Nanobody design against an ECF-subfamily RNA polymerase sigma-70 factor

Target, from unclassified Oscillospiraceae (possibly a single domain of the protein): MEYVNQYADDVLRLCVYYLGGIEDAKEAFLQVFSEAARKGNPKRTTLFSIVRNVCVADVFPDDNEEELFKYYFGLNDREISEILGKRVLVGA

Starting nanobody: DVQLQESGGGLVQAGGSLRLSCAASGSIRGFLFLGWWRQAPGKEREFVARIDFLGRTKLADSVKGRFTISIDSAENTLALQMNRLKPEDTAVYYCFAIDTREYWGQGTQVTVSS

The predicted pose of the binder on its target:
Amino acid sequence: MEYVNQYADDVLRLCVYYLGGIEDAKEAFLQVFSEAARKGNPKRTTLFSIVRNVCVADVFPDDNEEELFKYYFGLNDREISEILGKRVLVGA
Amino acid sequence: DVQLQESGGGLVQAGGSLRLSCAASGSIRGFLFLGWWRQAPGKEREFVARIDFLGRTKLADSVKGRFTISIDSAENTLALQMNRLKPEDTAVYYCFAIDTREYWGQGTQVTVSS
Repeated sequence: MEYVNQYADDVLRLCVYYLGGIEDAKEAFLQVFSEAARKGNPKRTTLFSIVRNVCVADVFPDDNEEELFKYYFGLNDREISEILGKRVLVGA
Repeated sequence: DVQLQESGGGLVQAGGSLRLSCAASGSIRGFLFLGWWRQAPGKEREFVARIDFLGRTKLADSVKGRFTISIDSAENTLALQMNRLKPEDTAVYYCFAIDTREYWGQGTQVTVSS
């Protein structure tokens, strides 16, 4: 369960962002790690993809979630593309 | 541990304005959300306004167009500008901050007389 200790705070923070409160986020947090257990040793990007599925079911994603990933969580463009399923853009 | 302290409450006539401030003992930057909730006597605490890490705001429908939420990074404070106040706005106003834990101030009383 090393990935749980490593990423628990990040997962909870992202759940709080999508759901707007701690109590709902705690329920989502538990579901995320229950689903992650079937994935072996998931990366942070895999965990964040699971968070999106758990928290943003049929709701379209926030237009600014890429900025959150980049500036709050410190993810690079490739990591963000893995989470969102977008093609990695080469160059500017 | 972060401590939050509200100020700026008081008695005001309907149609008037008040500006609430919330000072933090630690850096106000780094929270996912900062905001305001209020509680009138005999009622449940209700959402008023929040601002996220990127500066985007959300306000309750009942205060939209009348209240504005903002951050003063230089003073390390969160503010709530309340205009065109109504008696229905009478409540204790609580500052809050969220990351992996919730932090709440002790509240400041706002009373709007008719």

The site is mostly helical. Binder Leu32 and Phe33 in CDR1 share target Val16, with target Arg13, Tyr17 and Tyr72 around them. CDR2 meets target Tyr17, Asp62, Asn64, Glu67, Tyr71 and Tyr72, while CDR3 covers target Asp9, Leu12, Arg13 and Ile22. Numbering is sequential along each chain, not by an antibody scheme.

All structures and binding effects described here are computed, and none is measured. Every mutation is in the binder, and each candidate is built on and compared with the current lead, initially the starting nanobody.

1. p.Ile98Tyr replaces a CDR3 side chain that rests on target Ile22. The candidate comes out behind in the prediction and is dropped. It has no reliable pose, perhaps because a large ring with a polar tip fits poorly where an aliphatic group sat.

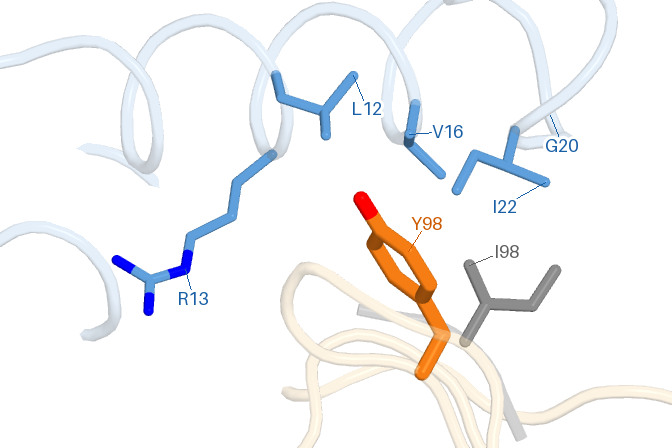
Binder p.Ile98Tyr near target Val16, Gly20 and Ile22, with the old side chain gray, the new one orange and target residues blue. These views use one predicted model apiece and draw its polar contacts as dashes; only those that persist from model to model count as bonds in the text.

2. p.Leu32Lys + p.Asp99Asn + p.Glu102Trp alters the leucine lying against target Arg13, Val16 and Tyr72, an aspartate that grazes those residues and Ile22, and a glutamate on target Ile22. The modelled interface deteriorates sharply, and the set is discarded. No dependable pose emerges. Adding positive charge and removing negative charge near target Arg13 may hurt, but the mutations cannot be judged separately.

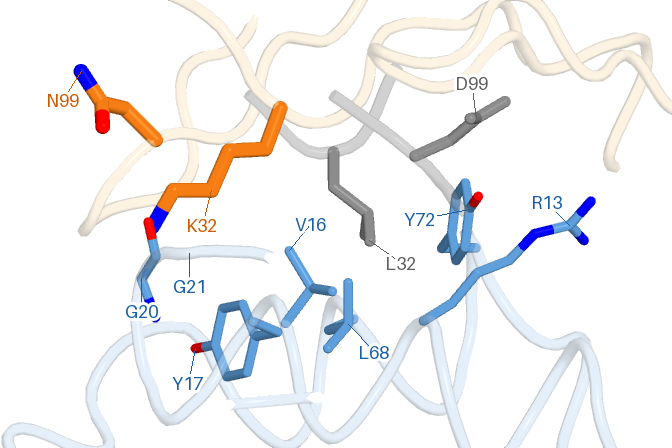
Binder p.Leu32Lys and p.Asp99Asn with target Arg13, Val16, Tyr17 and Tyr72.

3. p.Leu32Tyr changes only the leucine that touches target Arg13, Val16 and Tyr72. This is predicted to weaken binding greatly, so leucine stays. The binder can no longer be placed with confidence, which suggests that this spot suits a compact nonpolar side chain better than a long, rigid phenol.

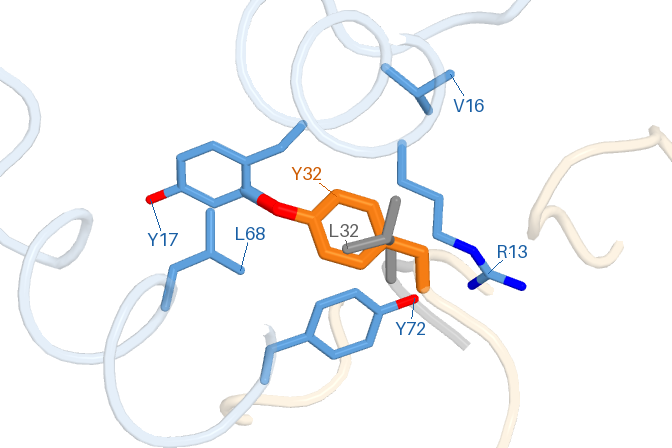
Binder p.Leu32Tyr among target Arg13, Val16, Leu68 and Tyr72.

4. p.Ile98Leu exchanges the isoleucine on target Ile22 for its isomer. The modelled interface improves, and this becomes the current lead. Leu98 lies against target Val16, and binder Phe33 gains contact with target Gly20. Moving the branch point outward probably seats the same hydrophobic bulk more comfortably, without the extra size of tyrosine.

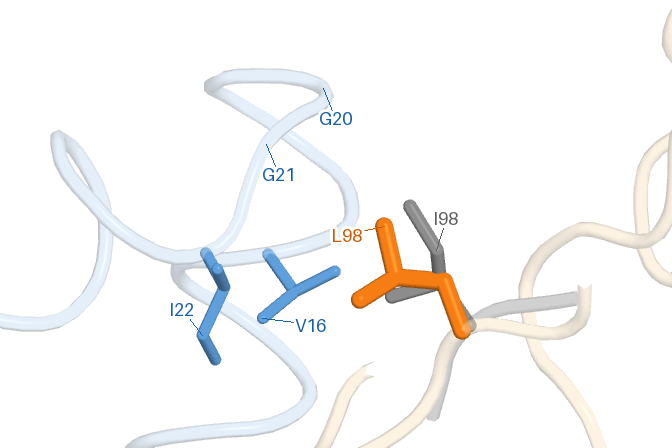
Binder p.Ile98Leu beside target Val16, Gly20 and Ile22.

5. p.Phe33Val removes the CDR1 ring that covers target Val16, Tyr17 and Gly20. It is expected to reduce affinity severely and is not kept. No trustworthy pose remains. Valine is also hydrophobic, but is probably too short and narrow to span this patch.

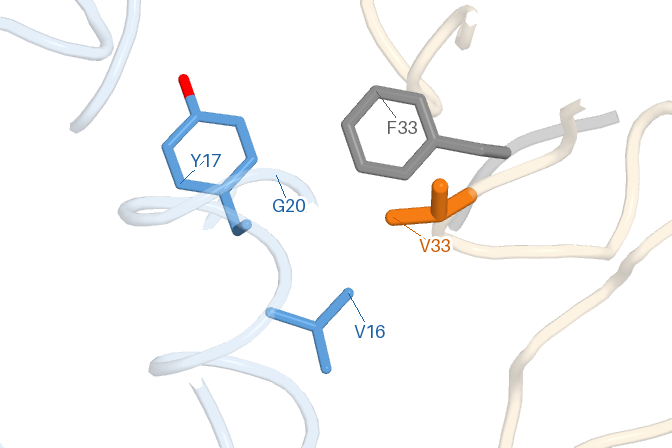
Binder p.Phe33Val facing target Val16, Tyr17 and Gly20.

6. p.Thr100Ser takes a methyl group from a CDR3 residue touching target Leu12 and Arg13. The candidate comes out ahead in the prediction and takes over as the current lead. Ser100 keeps that packing and hydrogen-bonds to target Asp9, plausibly because its hydroxyl can turn more freely. Elsewhere, binder Phe53 reaches target Leu68, while binder Arg56 leaves target Asn64.

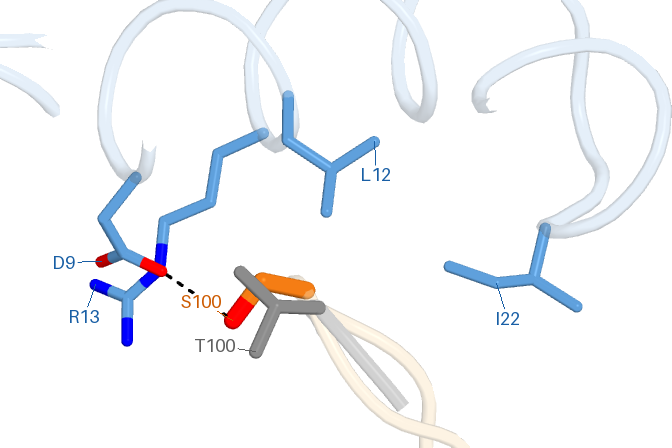
Binder p.Thr100Ser next to target Asp9, Leu12 and Arg13.

7. p.Leu54Ala shortens a CDR2 side chain lying on target Asn64 and Glu67. The change is predicted to weaken binding, and the current lead stands. Ala54 retains only Asn64, and binder Phe53 trades target Tyr71 and Tyr72 for Tyr17 and Glu67. In this background, the smaller side chain seems to let its neighbor slip away from useful aromatic partners.

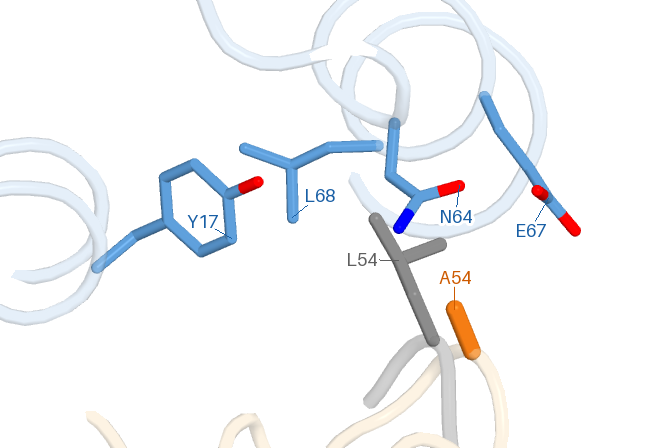
Binder p.Leu54Ala with target Asn64, Glu67 and Leu68.

8. p.Phe33Val + p.Leu98Ile + p.Ser100Ala changes the ring over target Val16, Tyr17 and Gly20, the leucine on target Val16, and the serine bonded to target Asp9. The candidate falls far behind in the prediction and is set aside. Its pose is uncertain. Val33 had a similar effect alone, so little can be learned about Ala100.

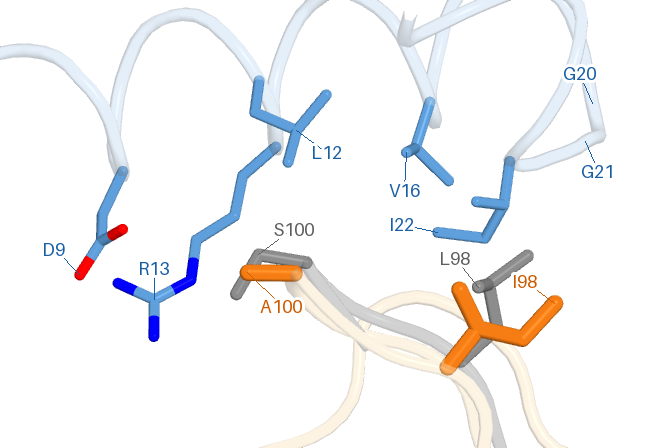
Binder p.Ser100Ala and p.Leu98Ile with target Asp9, Arg13, Val16 and Ile22.

9. p.Ser100Arg puts a long, positive side chain where serine bonds to target Asp9 and touches Leu12 and Arg13. A large reduction in affinity is expected, so serine stays. Arg100 packs against target Asp9 and Leu12 and forms a salt bridge with Asp9, but it also lies close to target Arg13. Binder Leu32 loses a contact with target Tyr17. Repulsion and bulk likely outweigh the new ion pair.

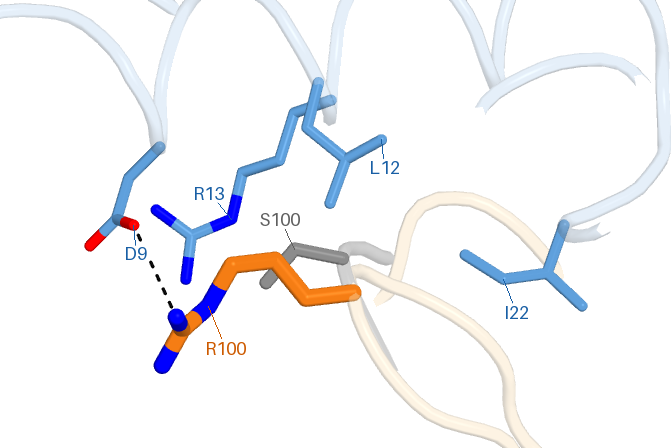
Binder p.Ser100Arg near target Asp9, Leu12 and Arg13.

10. p.Leu34Val + p.Asp52Arg + p.Leu54Ala combines changes to a CDR1 leucine with no stable target contact, a CDR2 aspartate that brushes target Tyr17, and the leucine on target Asn64 and Glu67. Together they are predicted to strengthen binding, and all three enter the current lead. Arg52 packs on target Tyr17, hydrogen-bonds to its backbone and forms a salt bridge with target Asp62. The Ala54 backbone bonds to target Asn64, Val34 stays off the target, and binder Arg56 loses its hydrogen bond to target Tyr17. Since Ala54 was unfavorable alone, its effect appears to depend on the accompanying changes.

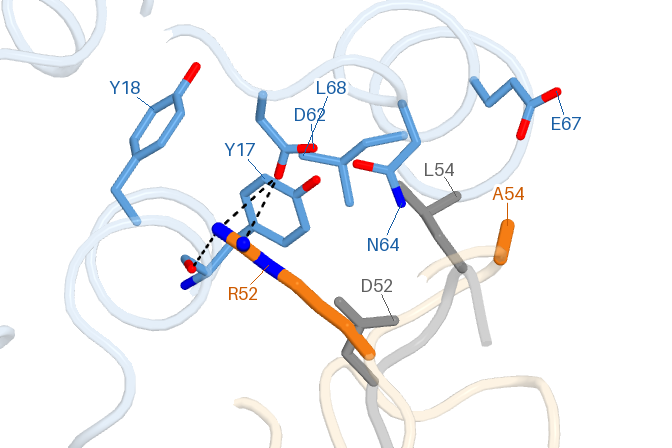
Binder p.Leu54Ala and p.Asp52Arg with target Tyr17, Asp62, Asn64 and Glu67.

11. p.Leu32Phe + p.Arg52His + p.Phe53Trp replaces the leucine amid target Arg13, Val16, Tyr17 and Tyr72, the arginine on target Tyr17 and Asp62, and the phenylalanine on target Leu68, Tyr71 and Tyr72, whose backbone bonds to Asn64. The modelled interface deteriorates badly, and none is retained. There is no convincing pose. Crowding at binder positions 32 and 53 is plausible, though no mutation can be singled out.

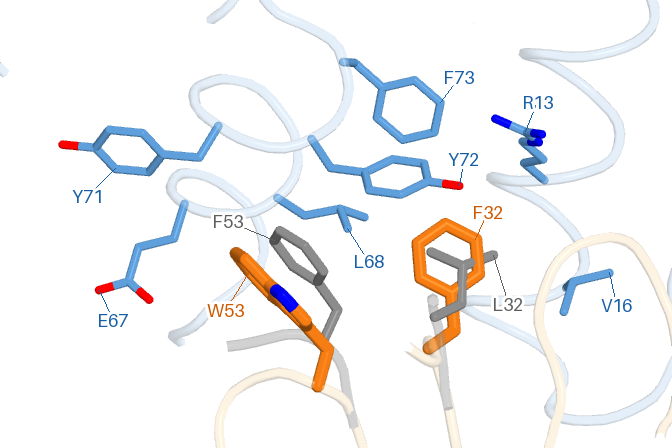
Binder p.Leu32Phe and p.Phe53Trp among target Val16, Leu68, Tyr71 and Tyr72.

12. p.Arg52Asp restores the original aspartate in place of the arginine that engages target Tyr17 and Asp62. The candidate comes out far behind in the prediction, leaving the current lead unchanged. Asp52 makes no lasting target contact. Binder Phe33 loses target Val16 and Gly20, and binder Phe53 shifts from target Tyr71 toward Tyr17 and Glu67, although binder Ser100 regains a bond to target Asp9. A negative charge near target Asp62 may push the loop out of position.

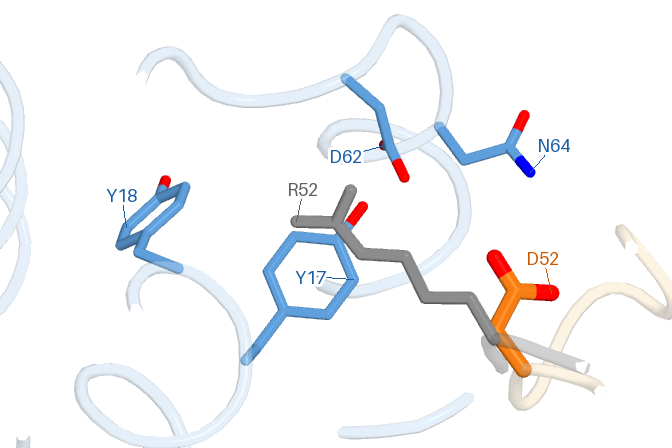
Binder p.Arg52Asp near target Tyr17, Asp62 and Asn64.

13. p.Phe31Ser removes a CDR1 ring that only skims target Tyr72. Predicted binding is essentially unchanged, and the mutation is not adopted. Ser31 has no persistent target contact, while binder Asp99 gains a hydrogen bond to target Tyr72. This ring apparently contributes little.

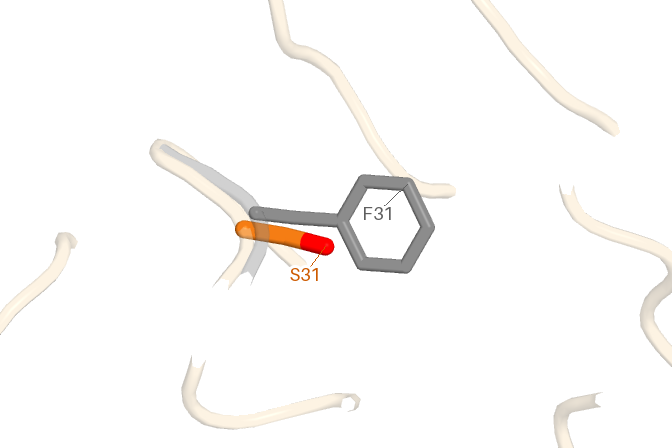
Binder p.Phe31Ser, with no target residue close enough to be drawn.

14. p.Phe33Leu + p.Arg52Ser + p.Phe53Leu replaces the ring on target Val16, Tyr17 and Gly20, the arginine paired with target Asp62, and the ring on target Leu68, Tyr71 and Tyr72. The combination is expected to reduce affinity greatly and goes no further. It yields no reliable pose. Losing broad aromatic surfaces is a likely cause, but the individual effects are unresolved.

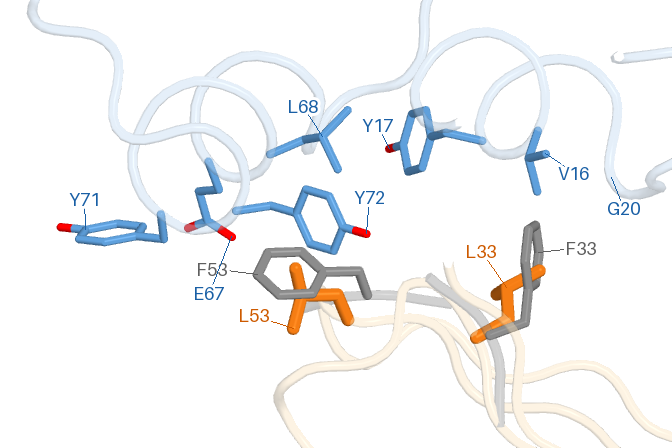
Binder p.Phe53Leu and p.Phe33Leu, laid onto the earlier design's pose, with target Val16, Tyr17, Tyr71 and Tyr72.

15. p.Arg52Pro removes the side chain that packs on target Tyr17, bonds to its backbone and pairs with target Asp62. The modelled interface improves, making this the current lead. Pro52 has no stable target contact, but binder Ala54 now packs on target Asn64 and makes a backbone hydrogen bond to target Tyr17. The arginine's salt bridge is therefore dispensable. Proline may hold CDR2 in a favorable shape while, like arginine, keeping negative charge away from target Asp62.

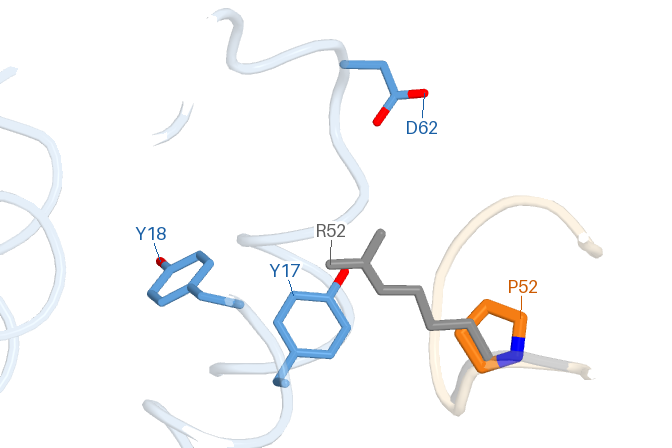
Binder p.Arg52Pro near target Tyr17, Tyr18 and Asp62.

16. p.Leu32Gln + p.Phe53Asn + p.Asp99Glu puts amides in place of the leucine on target Arg13, Val16, Tyr17 and Tyr72 and the ring on target Leu68, Tyr71 and Tyr72. It also lengthens an aspartate that now forms a salt bridge with target Arg13. These mutations are predicted to weaken binding drastically and are dropped. The binder has no dependable placement, probably because polar groups cover these hydrophobic surfaces poorly. The effect of Glu99 itself is unknown.

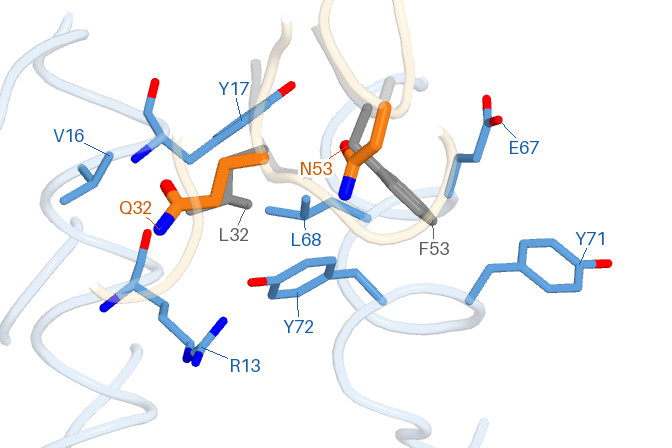
Binder p.Leu32Gln and p.Phe53Asn, overlaid on the earlier design's pose, with target Val16, Leu68, Tyr71 and Tyr72.

17. p.Leu32Asp + p.Arg101Met + p.Glu102Thr changes the same leucine, along with a CDR3 arginine that grazes target Ile22 and the glutamate resting on it. The candidate lands far behind in the prediction and is not carried forward. Its pose is unresolved. Burying a carboxylate against target Val16 could be costly even with target Arg13 nearby, though the CDR3 mutations may contribute.

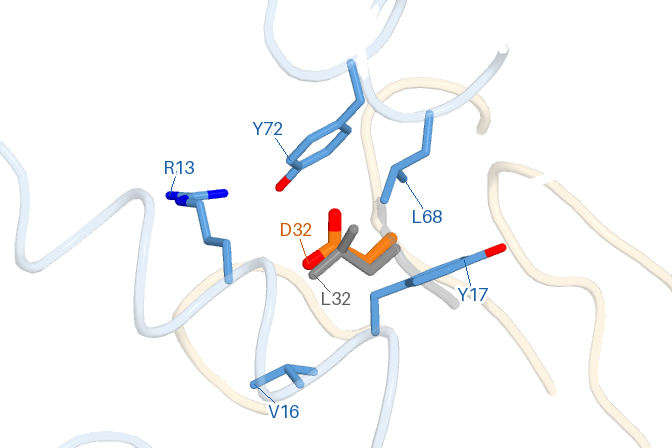
Binder p.Leu32Asp, placed on the earlier design's pose, with target Arg13, Val16, Tyr17 and Tyr72.

18. p.Glu102Trp, this time alone, replaces the glutamate on target Ile22. It is expected to reduce affinity, so glutamate stays. Trp102 still touches target Ile22, but binder Ser100 loses target Leu12. The bulky ring may nudge CDR3 aside without finding a new partner.

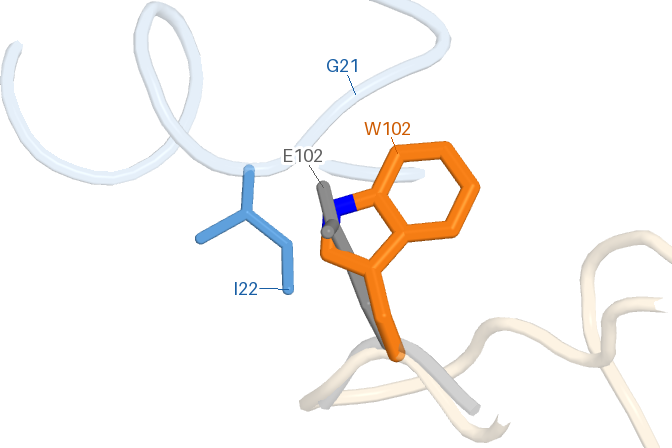
Binder p.Glu102Trp beside target Gly21 and Ile22.

The best design is candidate 15, which carries p.Leu34Val + p.Asp52Pro + p.Leu54Ala + p.Ile98Leu + p.Thr100Ser relative to the start. It comes out far ahead of the starting nanobody in the prediction, and its interface is modelled with confidence.

Final nanobody: DVQLQESGGGLVQAGGSLRLSCAASGSIRGFLFVGWWRQAPGKEREFVARIPFAGRTKLADSVKGRFTISIDSAENTLALQMNRLKPEDTAVYYCFALDSREYWGQGTQVTVSS

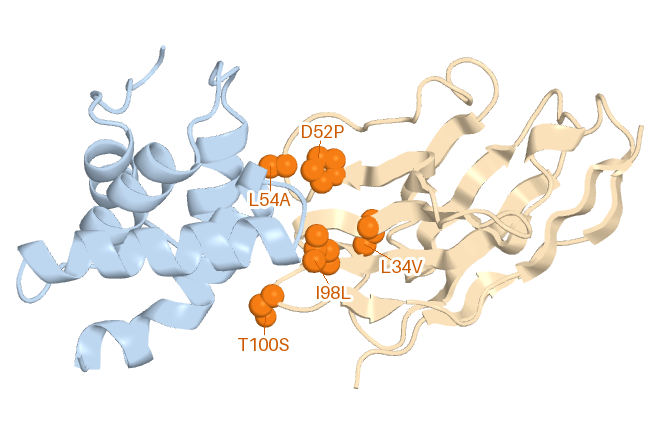
The whole final complex, with the target pale blue, the binder pale orange and side chains that differ from the start as orange spheres.

The predictions favor a closely fitted hydrophobic center. Binder Leu32 sits among target Arg13, Val16, Tyr17 and Tyr72, and every candidate that replaces it fares far worse, though only tyrosine is tested alone. Binder Phe33 supplies a broad ring over target Val16, Tyr17 and Gly20. Binder Phe53 covers target Leu68, Tyr71 and Tyr72 and looks worth keeping, although it is only changed in combinations. At binder position 98, leucine suits target Val16 and Ile22 better than isoleucine or tyrosine.

Around that center, the predictions favor small side chains and compatible charges. Binder Asp99 forms a salt bridge with target Arg13. Binder Ser100 packs on target Leu12 and Arg13, and in the final model its hydrogen bond goes to Arg13 rather than Asp9. In CDR2, proline is preferred at position 52, and alongside it Ala54 bonds through its backbone to target Tyr17 and packs on target Asn64, Glu67 and Leu68. The contribution of binder Val34 is not isolated.

The predictions argue against tyrosine at binder positions 32 and 98, valine at 33, aspartate at 52, arginine at 100, tryptophan at 102, and shortening Leu54 on its own. On this target, a new salt bridge or a larger hydrophobic group appears to count for less than keeping the central side chains well seated.